Nanobody variants against a small ubiquitin-related modifier from Brassicaceae

The nanobody covered a patch of this small ubiquitin-related modifier where a β-strand runs beside a helix. Such a surface offers backbone groups for pairing along the strand, polar side chains on the helix, and a groove between the two. All structures were computer predictions, and effects on binding were inferred from assessing those models, with nothing measured.

Target sequence: MVSSSTTISVSCAPKKSRSRTPQKKITVKVKTQQGGEEDVYKIGYGTHMSRLMEAYCNNRNLEEGTVRFIFGKKQLKPRSTPAQLRMEEGDVIDIVTDQDGA

Starting nanobody: QLQLQESGPGLVKPSETLSLTCTVSGGSVSDKYVIWGWIRQPPGKGLEWIGHINSGDIITYNPSLENRVTISVDTSKNQFSLKLSSVTAADTAVYYCARGAASGGEFDHRGQGTLVTVSS

Numbering runs sequentially along each chain and follows no antibody scheme. Residues belong to the nanobody unless marked as the target's. At the start, the CDR2 region supplied the main contacts. Each trial added mutations to the template, meaning the best design so far, and was compared with it.

Trial 1 made T60Q in CDR2, where the threonine rested against target Y41 and hydrogen-bonded to target N59. Predicted affinity fell, and the variant could not be placed reliably on the target. Glutamine is also polar, but its longer reach may have suited this spot less well.

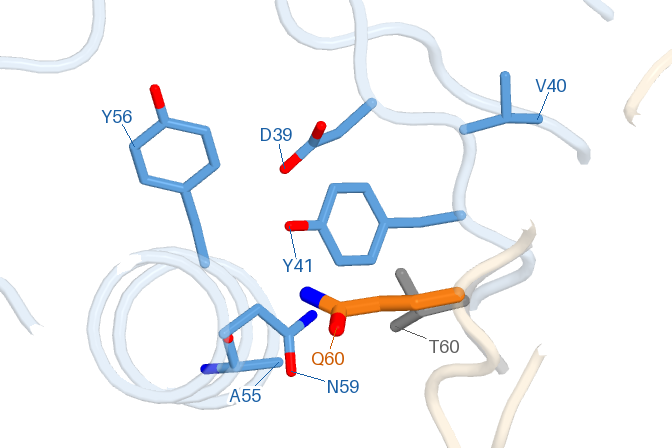
T60Q laid onto the template's pose, with the old side chain gray, the new one orange, and target residues including Y41 and N59 blue. The close-ups each come from a single predicted structure, whose polar contacts are dashed; only those that persist from model to model count as bonds in the text.

Trial 2 combined K32H in CDR1 with D57H in CDR2. K32 had no steady partner, while D57 formed a salt bridge with target R51 and a backbone hydrogen bond with target K25. The predicted effect was negative, with no dependable model of the complex. Losing the negative charge beside the arginine was a plausible cause, though neither mutation was tested alone.

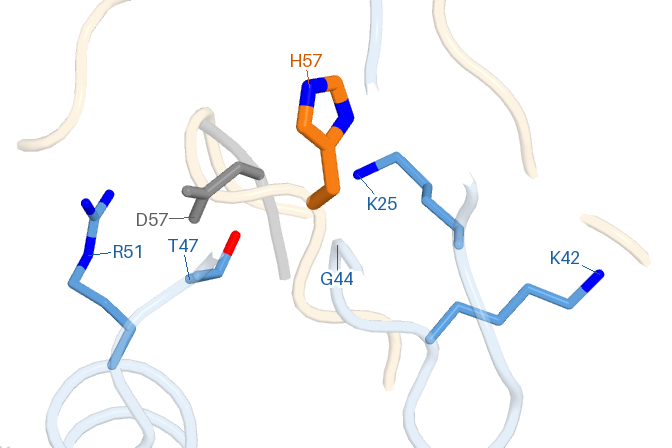
D57H laid onto the template's pose, near target K25 and R51.

Trial 3 paired S55N with Y61R, both in CDR2. S55 had a backbone hydrogen bond to target R51; Y61 paired its backbone with target V40 and lay against target V40 and K42. Predicted affinity dropped, and the binding arrangement became uncertain. An arginine near the target's lysine may have introduced repulsion.

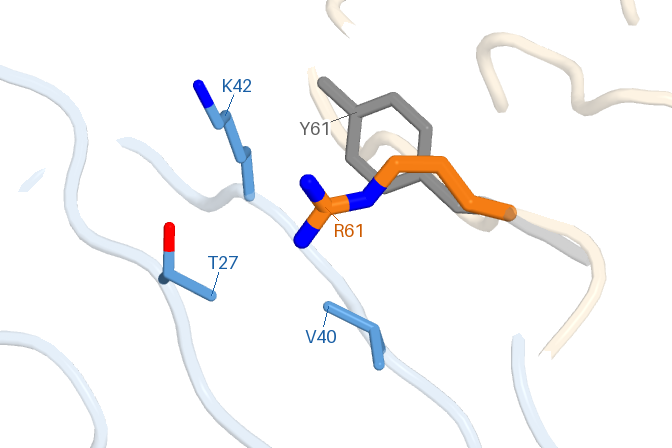
Y61R laid onto the template's pose, near target T27, V40 and K42.

In trial 4, T60Y replaced the threonine beside target Y41 and N59, and S103E replaced a CDR3 serine that grazed target N58. The pair lowered predicted affinity. No trustworthy pose emerged, so contacts could not show whether the bulky ring or the new charge was responsible.

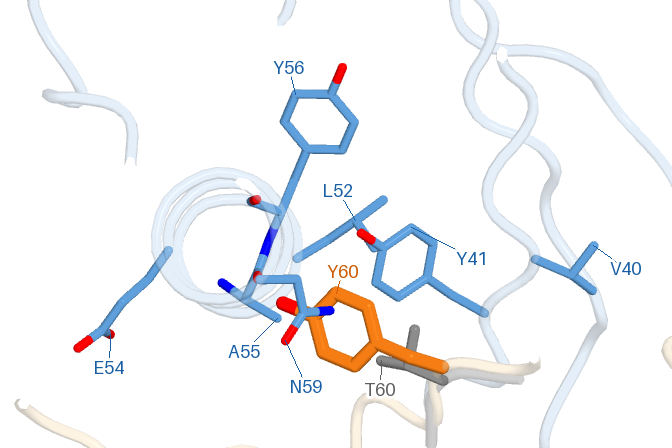
T60Y laid onto the template's pose, among target Y41, A55, Y56 and N59.

Trial 5 made K32F, at a position without a stable contact, and D57T, at the partner of target R51. Predicted affinity fell, and the complex was poorly defined. As in trial 2, removing the acid may have cost a useful salt bridge.

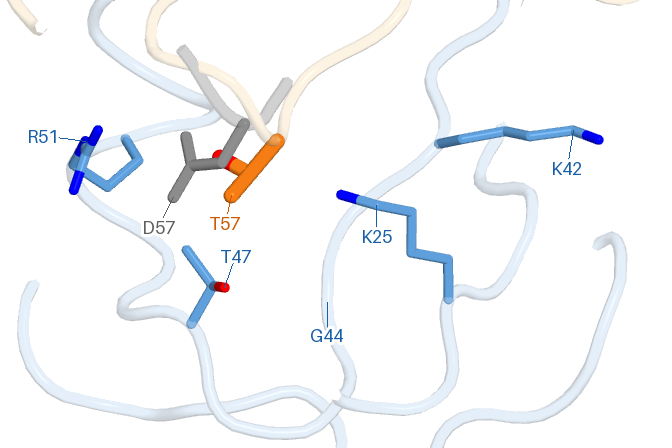
D57T laid onto the template's pose, near target K25, T47 and R51.

Trial 6 introduced T60K and S103K, where threonine had met target Y41 and N59 and serine had brushed target N58. Predicted affinity rose sharply, and this variant became the template. K60 kept contact with target Y41 and formed a salt bridge with target D39, despite the like charge of target R60 nearby. K103 only skimmed the surface, but its neighbors A102 and G104 gained backbone hydrogen bonds to target N59 and N61, respectively. The new charge pair, a better-seated CDR3, or both could have explained the gain.

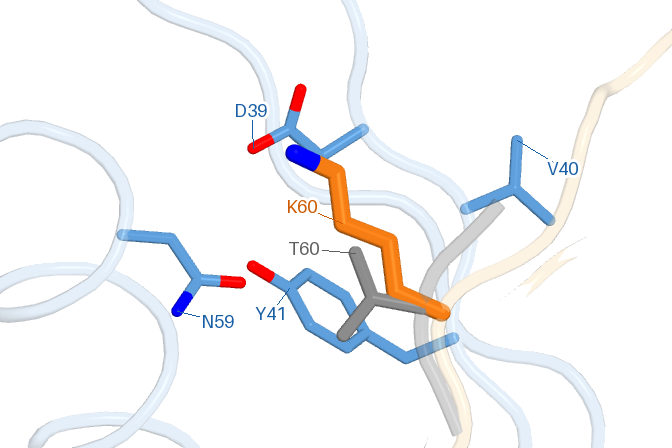
T60K beside target D39, Y41 and N59.

Trial 7 tested K60V with G105D. K60 had engaged target D39 and Y41, while G105 in CDR3 lightly touched target N59. The predicted effect was strongly negative, and no reliable pose was found. Valine cannot form a salt bridge, and aspartate may also have disturbed the loop.

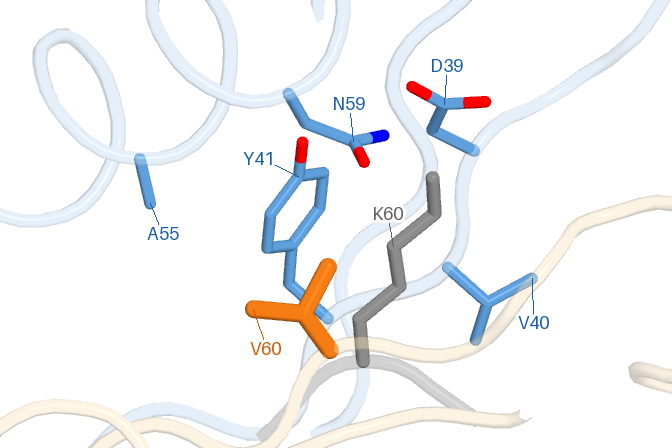
K60V near target D39, Y41 and A55.

Trial 8 brought together N54T and G104A. N54 in CDR2 sat against target A55 and hydrogen-bonded to target N59, while G104 made backbone bonds to target N58 and N61. Predicted affinity fell steeply. Neither new residue held a steady contact, and A102 lost a bond to target N59, although D57 gained one to target T47. Even these modest substitutions appeared to loosen the hold on the helix.

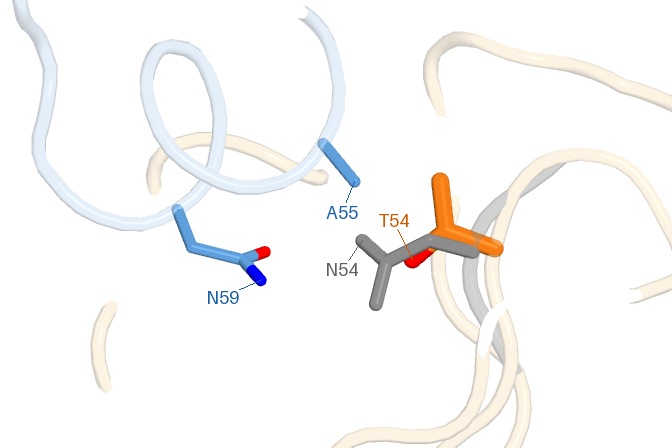
N54T beside target A55 and N59.

Trial 9 made the single mutation G105P, at a glycine in glancing contact with target N59. The predicted effect was negative. Proline kept that light touch, but backbone bonds from A102 to target N59 and from G104 to target N61 disappeared. Its ring probably restricted the loop, illustrating how a residue with little contact can matter through its neighbors.

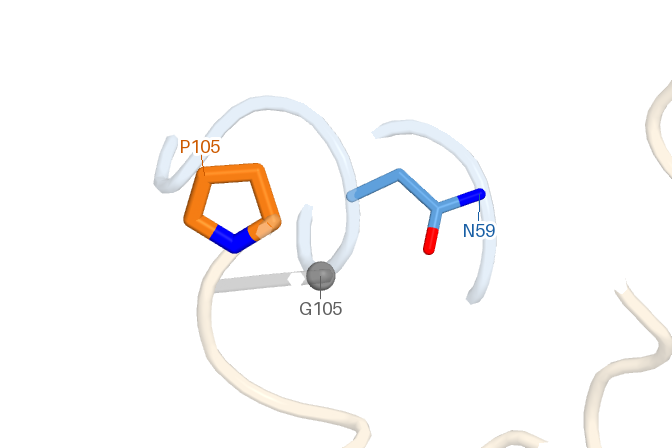
G105P near target N59, with the earlier binder laid onto the new pose.

Trial 10 combined K60V, at the lysine contacting target D39 and Y41, with G104L, at the glycine bonded to target N58 and N61. A large fall in predicted affinity followed, with no convincing placement of the binder. The pair may have weakened the strand and helix contacts at once.

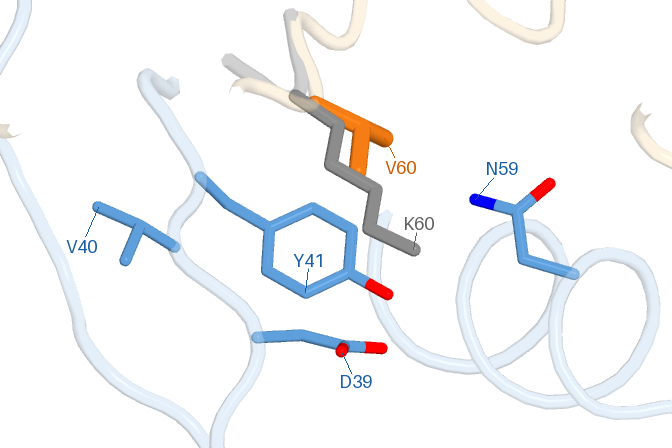
K60V beside target D39, V40 and Y41.

Trial 11 enlarged two side chains through Y61W and A102V. In this template Y61 contacted target T27, V40 and K42, and A102 bonded through its backbone to target N59. Predicted affinity declined. W61 kept the backbone pairing and spread across the strands, V102 leaned on target N58, and K60 gained a bond to target N59. However, H52 and N54 lost their bonds to that asparagine, and S55 lost its bond to target R51. The added packing apparently did not repay those losses.

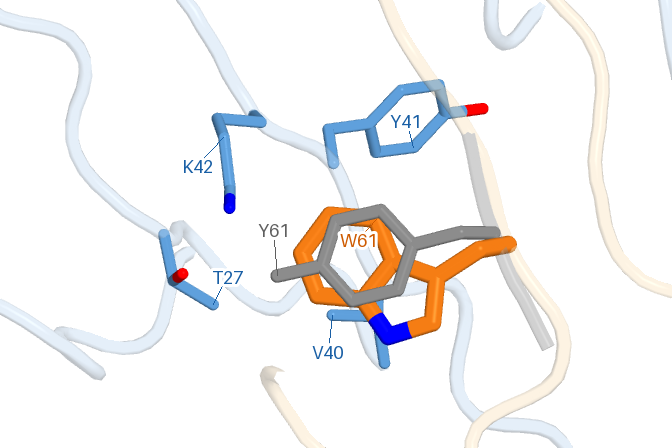
Y61W with target T27, V40, Y41 and K42.

Trial 12 made S55E and I58Q. S55 had a backbone bond to target R51, and I58 filled the groove lined by target Y41, I43, R51, L52 and A55. Predicted affinity fell a long way, leaving no credible pose. A polar amide in this largely hydrophobic groove was a likely penalty, though S55E could have contributed.

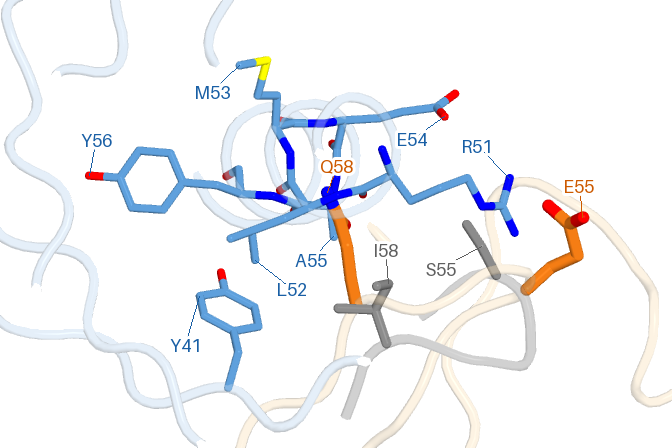
I58Q and S55E laid onto the template's pose, near target Y41, R51, L52 and A55.

Trial 13 altered CDR3 with A102N and G104Y, where the old residues made backbone bonds to target N58, N59 and N61. The predicted effect was negative. N102 lay against target N58, Y104 made only faint contacts, and the binder shifted, losing the bond between D57 and target K25. Larger side chains may have kept the loop's backbone from approaching closely.

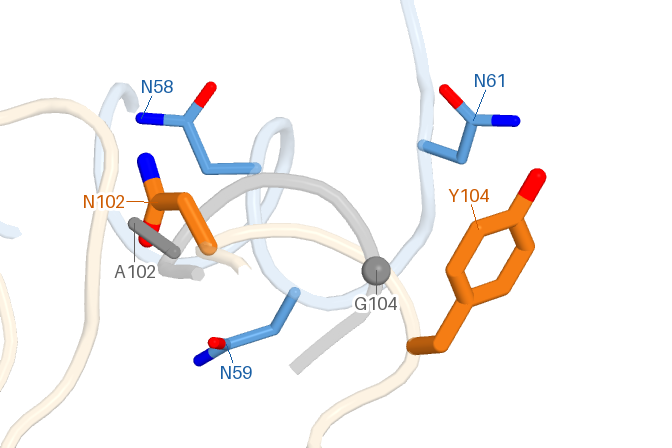
G104Y and A102N beside target N58, N59 and N61.

Trial 14 paired K32Y with A102S. K32 had no regular contact, and A102 bonded through its backbone to target N59. Predicted affinity was essentially unchanged, so the template was kept. Y32 hydrogen-bonded to target E54, while S102 retained part of the bonding to target N59. Both mutations may have been neutral, or their effects may have canceled.

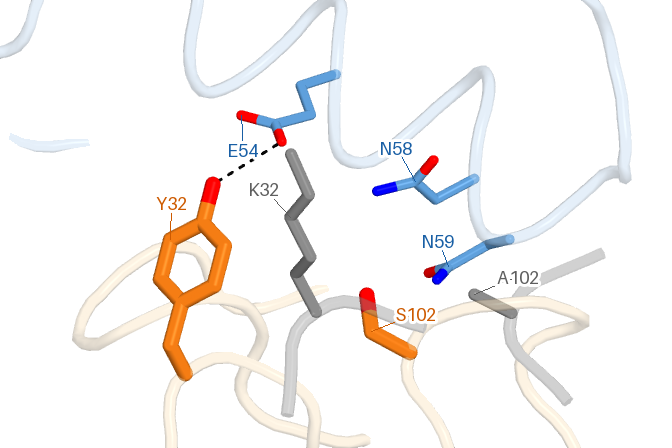
A102S and K32Y with target E54, N58 and N59.

Trial 15 made D57E alone, lengthening the acid that contacted target K25 and R51. Predicted affinity rose, and the mutation was carried forward. E57 kept the salt bridge with target R51 and hydrogen-bonded to target T47, although the backbone bond to target K25 and that between S55 and target R51 were lost. The extra methylene may have let the same charge sit more favorably.

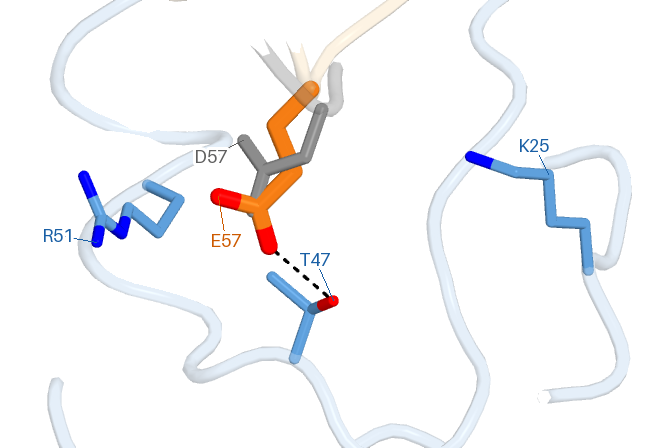
D57E beside target K25, T47 and R51.

Trial 16 tested N54Y and G104L. N54 had contacted target A55 and N59, and G104 had paired its backbone with target N58. The predicted effect was large and negative. Y54 packed along the helix and bonded to target E54 and N58, but L104 had no lasting contact. Target N59 lost its bonds from binder positions 52 and 54, and E57 lost its bond to target T47. The new contacts seemed a poor exchange for the old network.

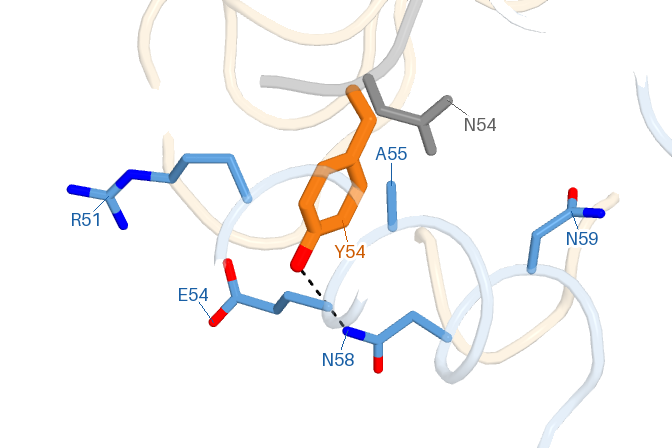
N54Y among target E54, A55, N58 and N59.

Trial 17 combined Y61N with G104S. Y61 had paired with the backbone of target V40 and rested on target K42; G104 had bonded to target N58. Predicted affinity dropped sharply, and the complex could not be modeled with confidence. Asparagine tends to favor strands less than tyrosine does, and serine may have constrained a turn that needed glycine.

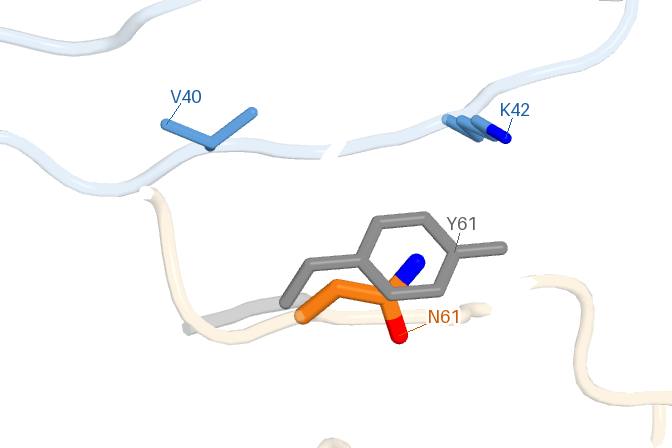
Y61N laid onto the template's pose, near target V40 and K42.

In trial 18, E57T and K60V replaced the salt-bridge partners of target R51 and D39, respectively. The predicted effect was strongly negative. T57 still hydrogen-bonded to target R51 and V60 still touched target Y41, but both salt bridges were gone, as was a bond from A102 to target N59. Neutral contacts apparently could not stand in for the charge pairs.

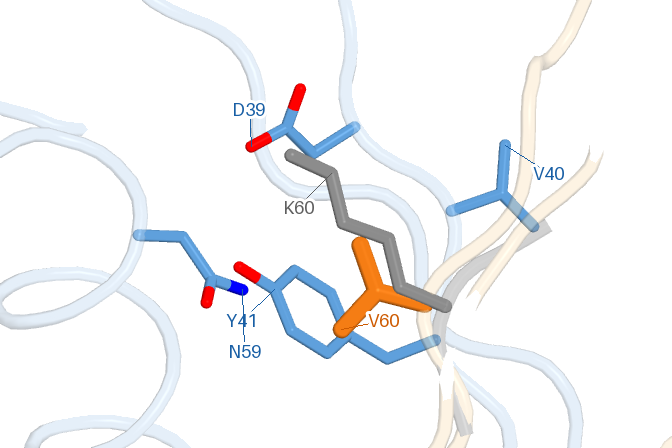
K60V with target D39, Y41 and N59.

Trial 19 made Y61V and A102S, where tyrosine had contacted target V40 and K42 and alanine had made backbone bonds to target N59. The predicted effect was positive, and both mutations entered the template. V61 kept the backbone pairing with target V40 and nestled against it, while S102 only brushed target N58 and N59. E57 traded its bond to target T47 for a backbone bond to target K25, I59 also met that lysine, and framework E66 formed a salt bridge with target K29. Valine's preference for strands may have helped seat this edge. A102S had been part of a neutral pair in trial 14, which hinted at Y61V as the cause without isolating it.

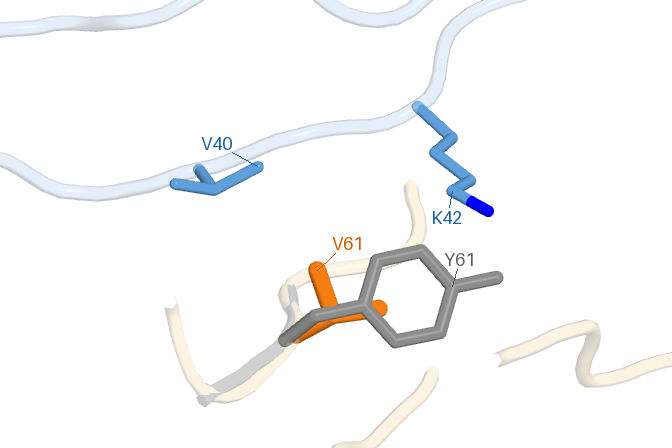
Y61V beside target V40 and K42.

The design from trial 19 was the best overall. It carried D57E, T60K, Y61V, A102S and S103K, with a confidently modeled interface and predicted affinity far above that of the start.

Final nanobody: QLQLQESGPGLVKPSETLSLTCTVSGGSVSDKYVIWGWIRQPPGKGLEWIGHINSGEIIKVNPSLENRVTISVDTSKNQFSLKLSSVTAADTAVYYCARGASKGGEFDHRGQGTLVTVSS

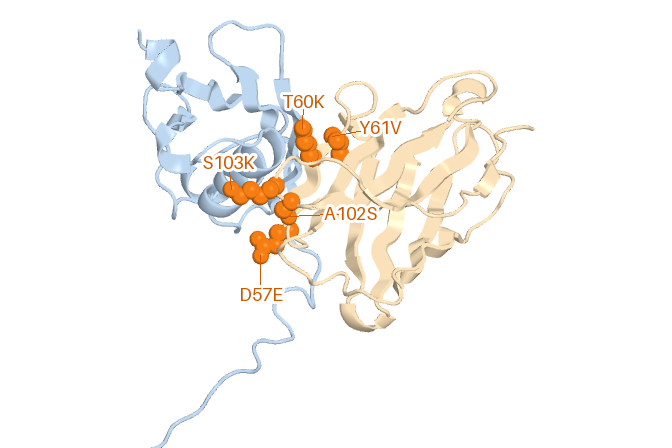
The whole final complex, with the target pale blue, the binder pale orange, and side chains that differ from the start as orange spheres.

The predictions favored a binder whose CDR2 lay along the target's strand, with positions 59 and 61 pairing backbone to backbone with target K42 and V40, supported by framework P63, E66 and V69. Hydrophobic I58 occupied the groove, flanked by complementary charges: an acid at 57, preferably glutamate, for target R51, and lysine at 60 for target D39. Valine or tyrosine suited position 61. On the helix, the preferred designs kept H52 and N54 bonded to target N59, with a small residue at 102 and glycines at 104 and 105 probably letting the CDR3 backbone approach.

The predictions disfavored variants that removed either charge pair, made position 58 polar, replaced N54 or either of those glycines, or put arginine, asparagine or tryptophan at 61. Most of those changes came in pairs, so their individual costs remained uncertain. Extra packing from a larger side chain brought no predicted benefit when the hydrogen bonds around target N59 were lost along with it.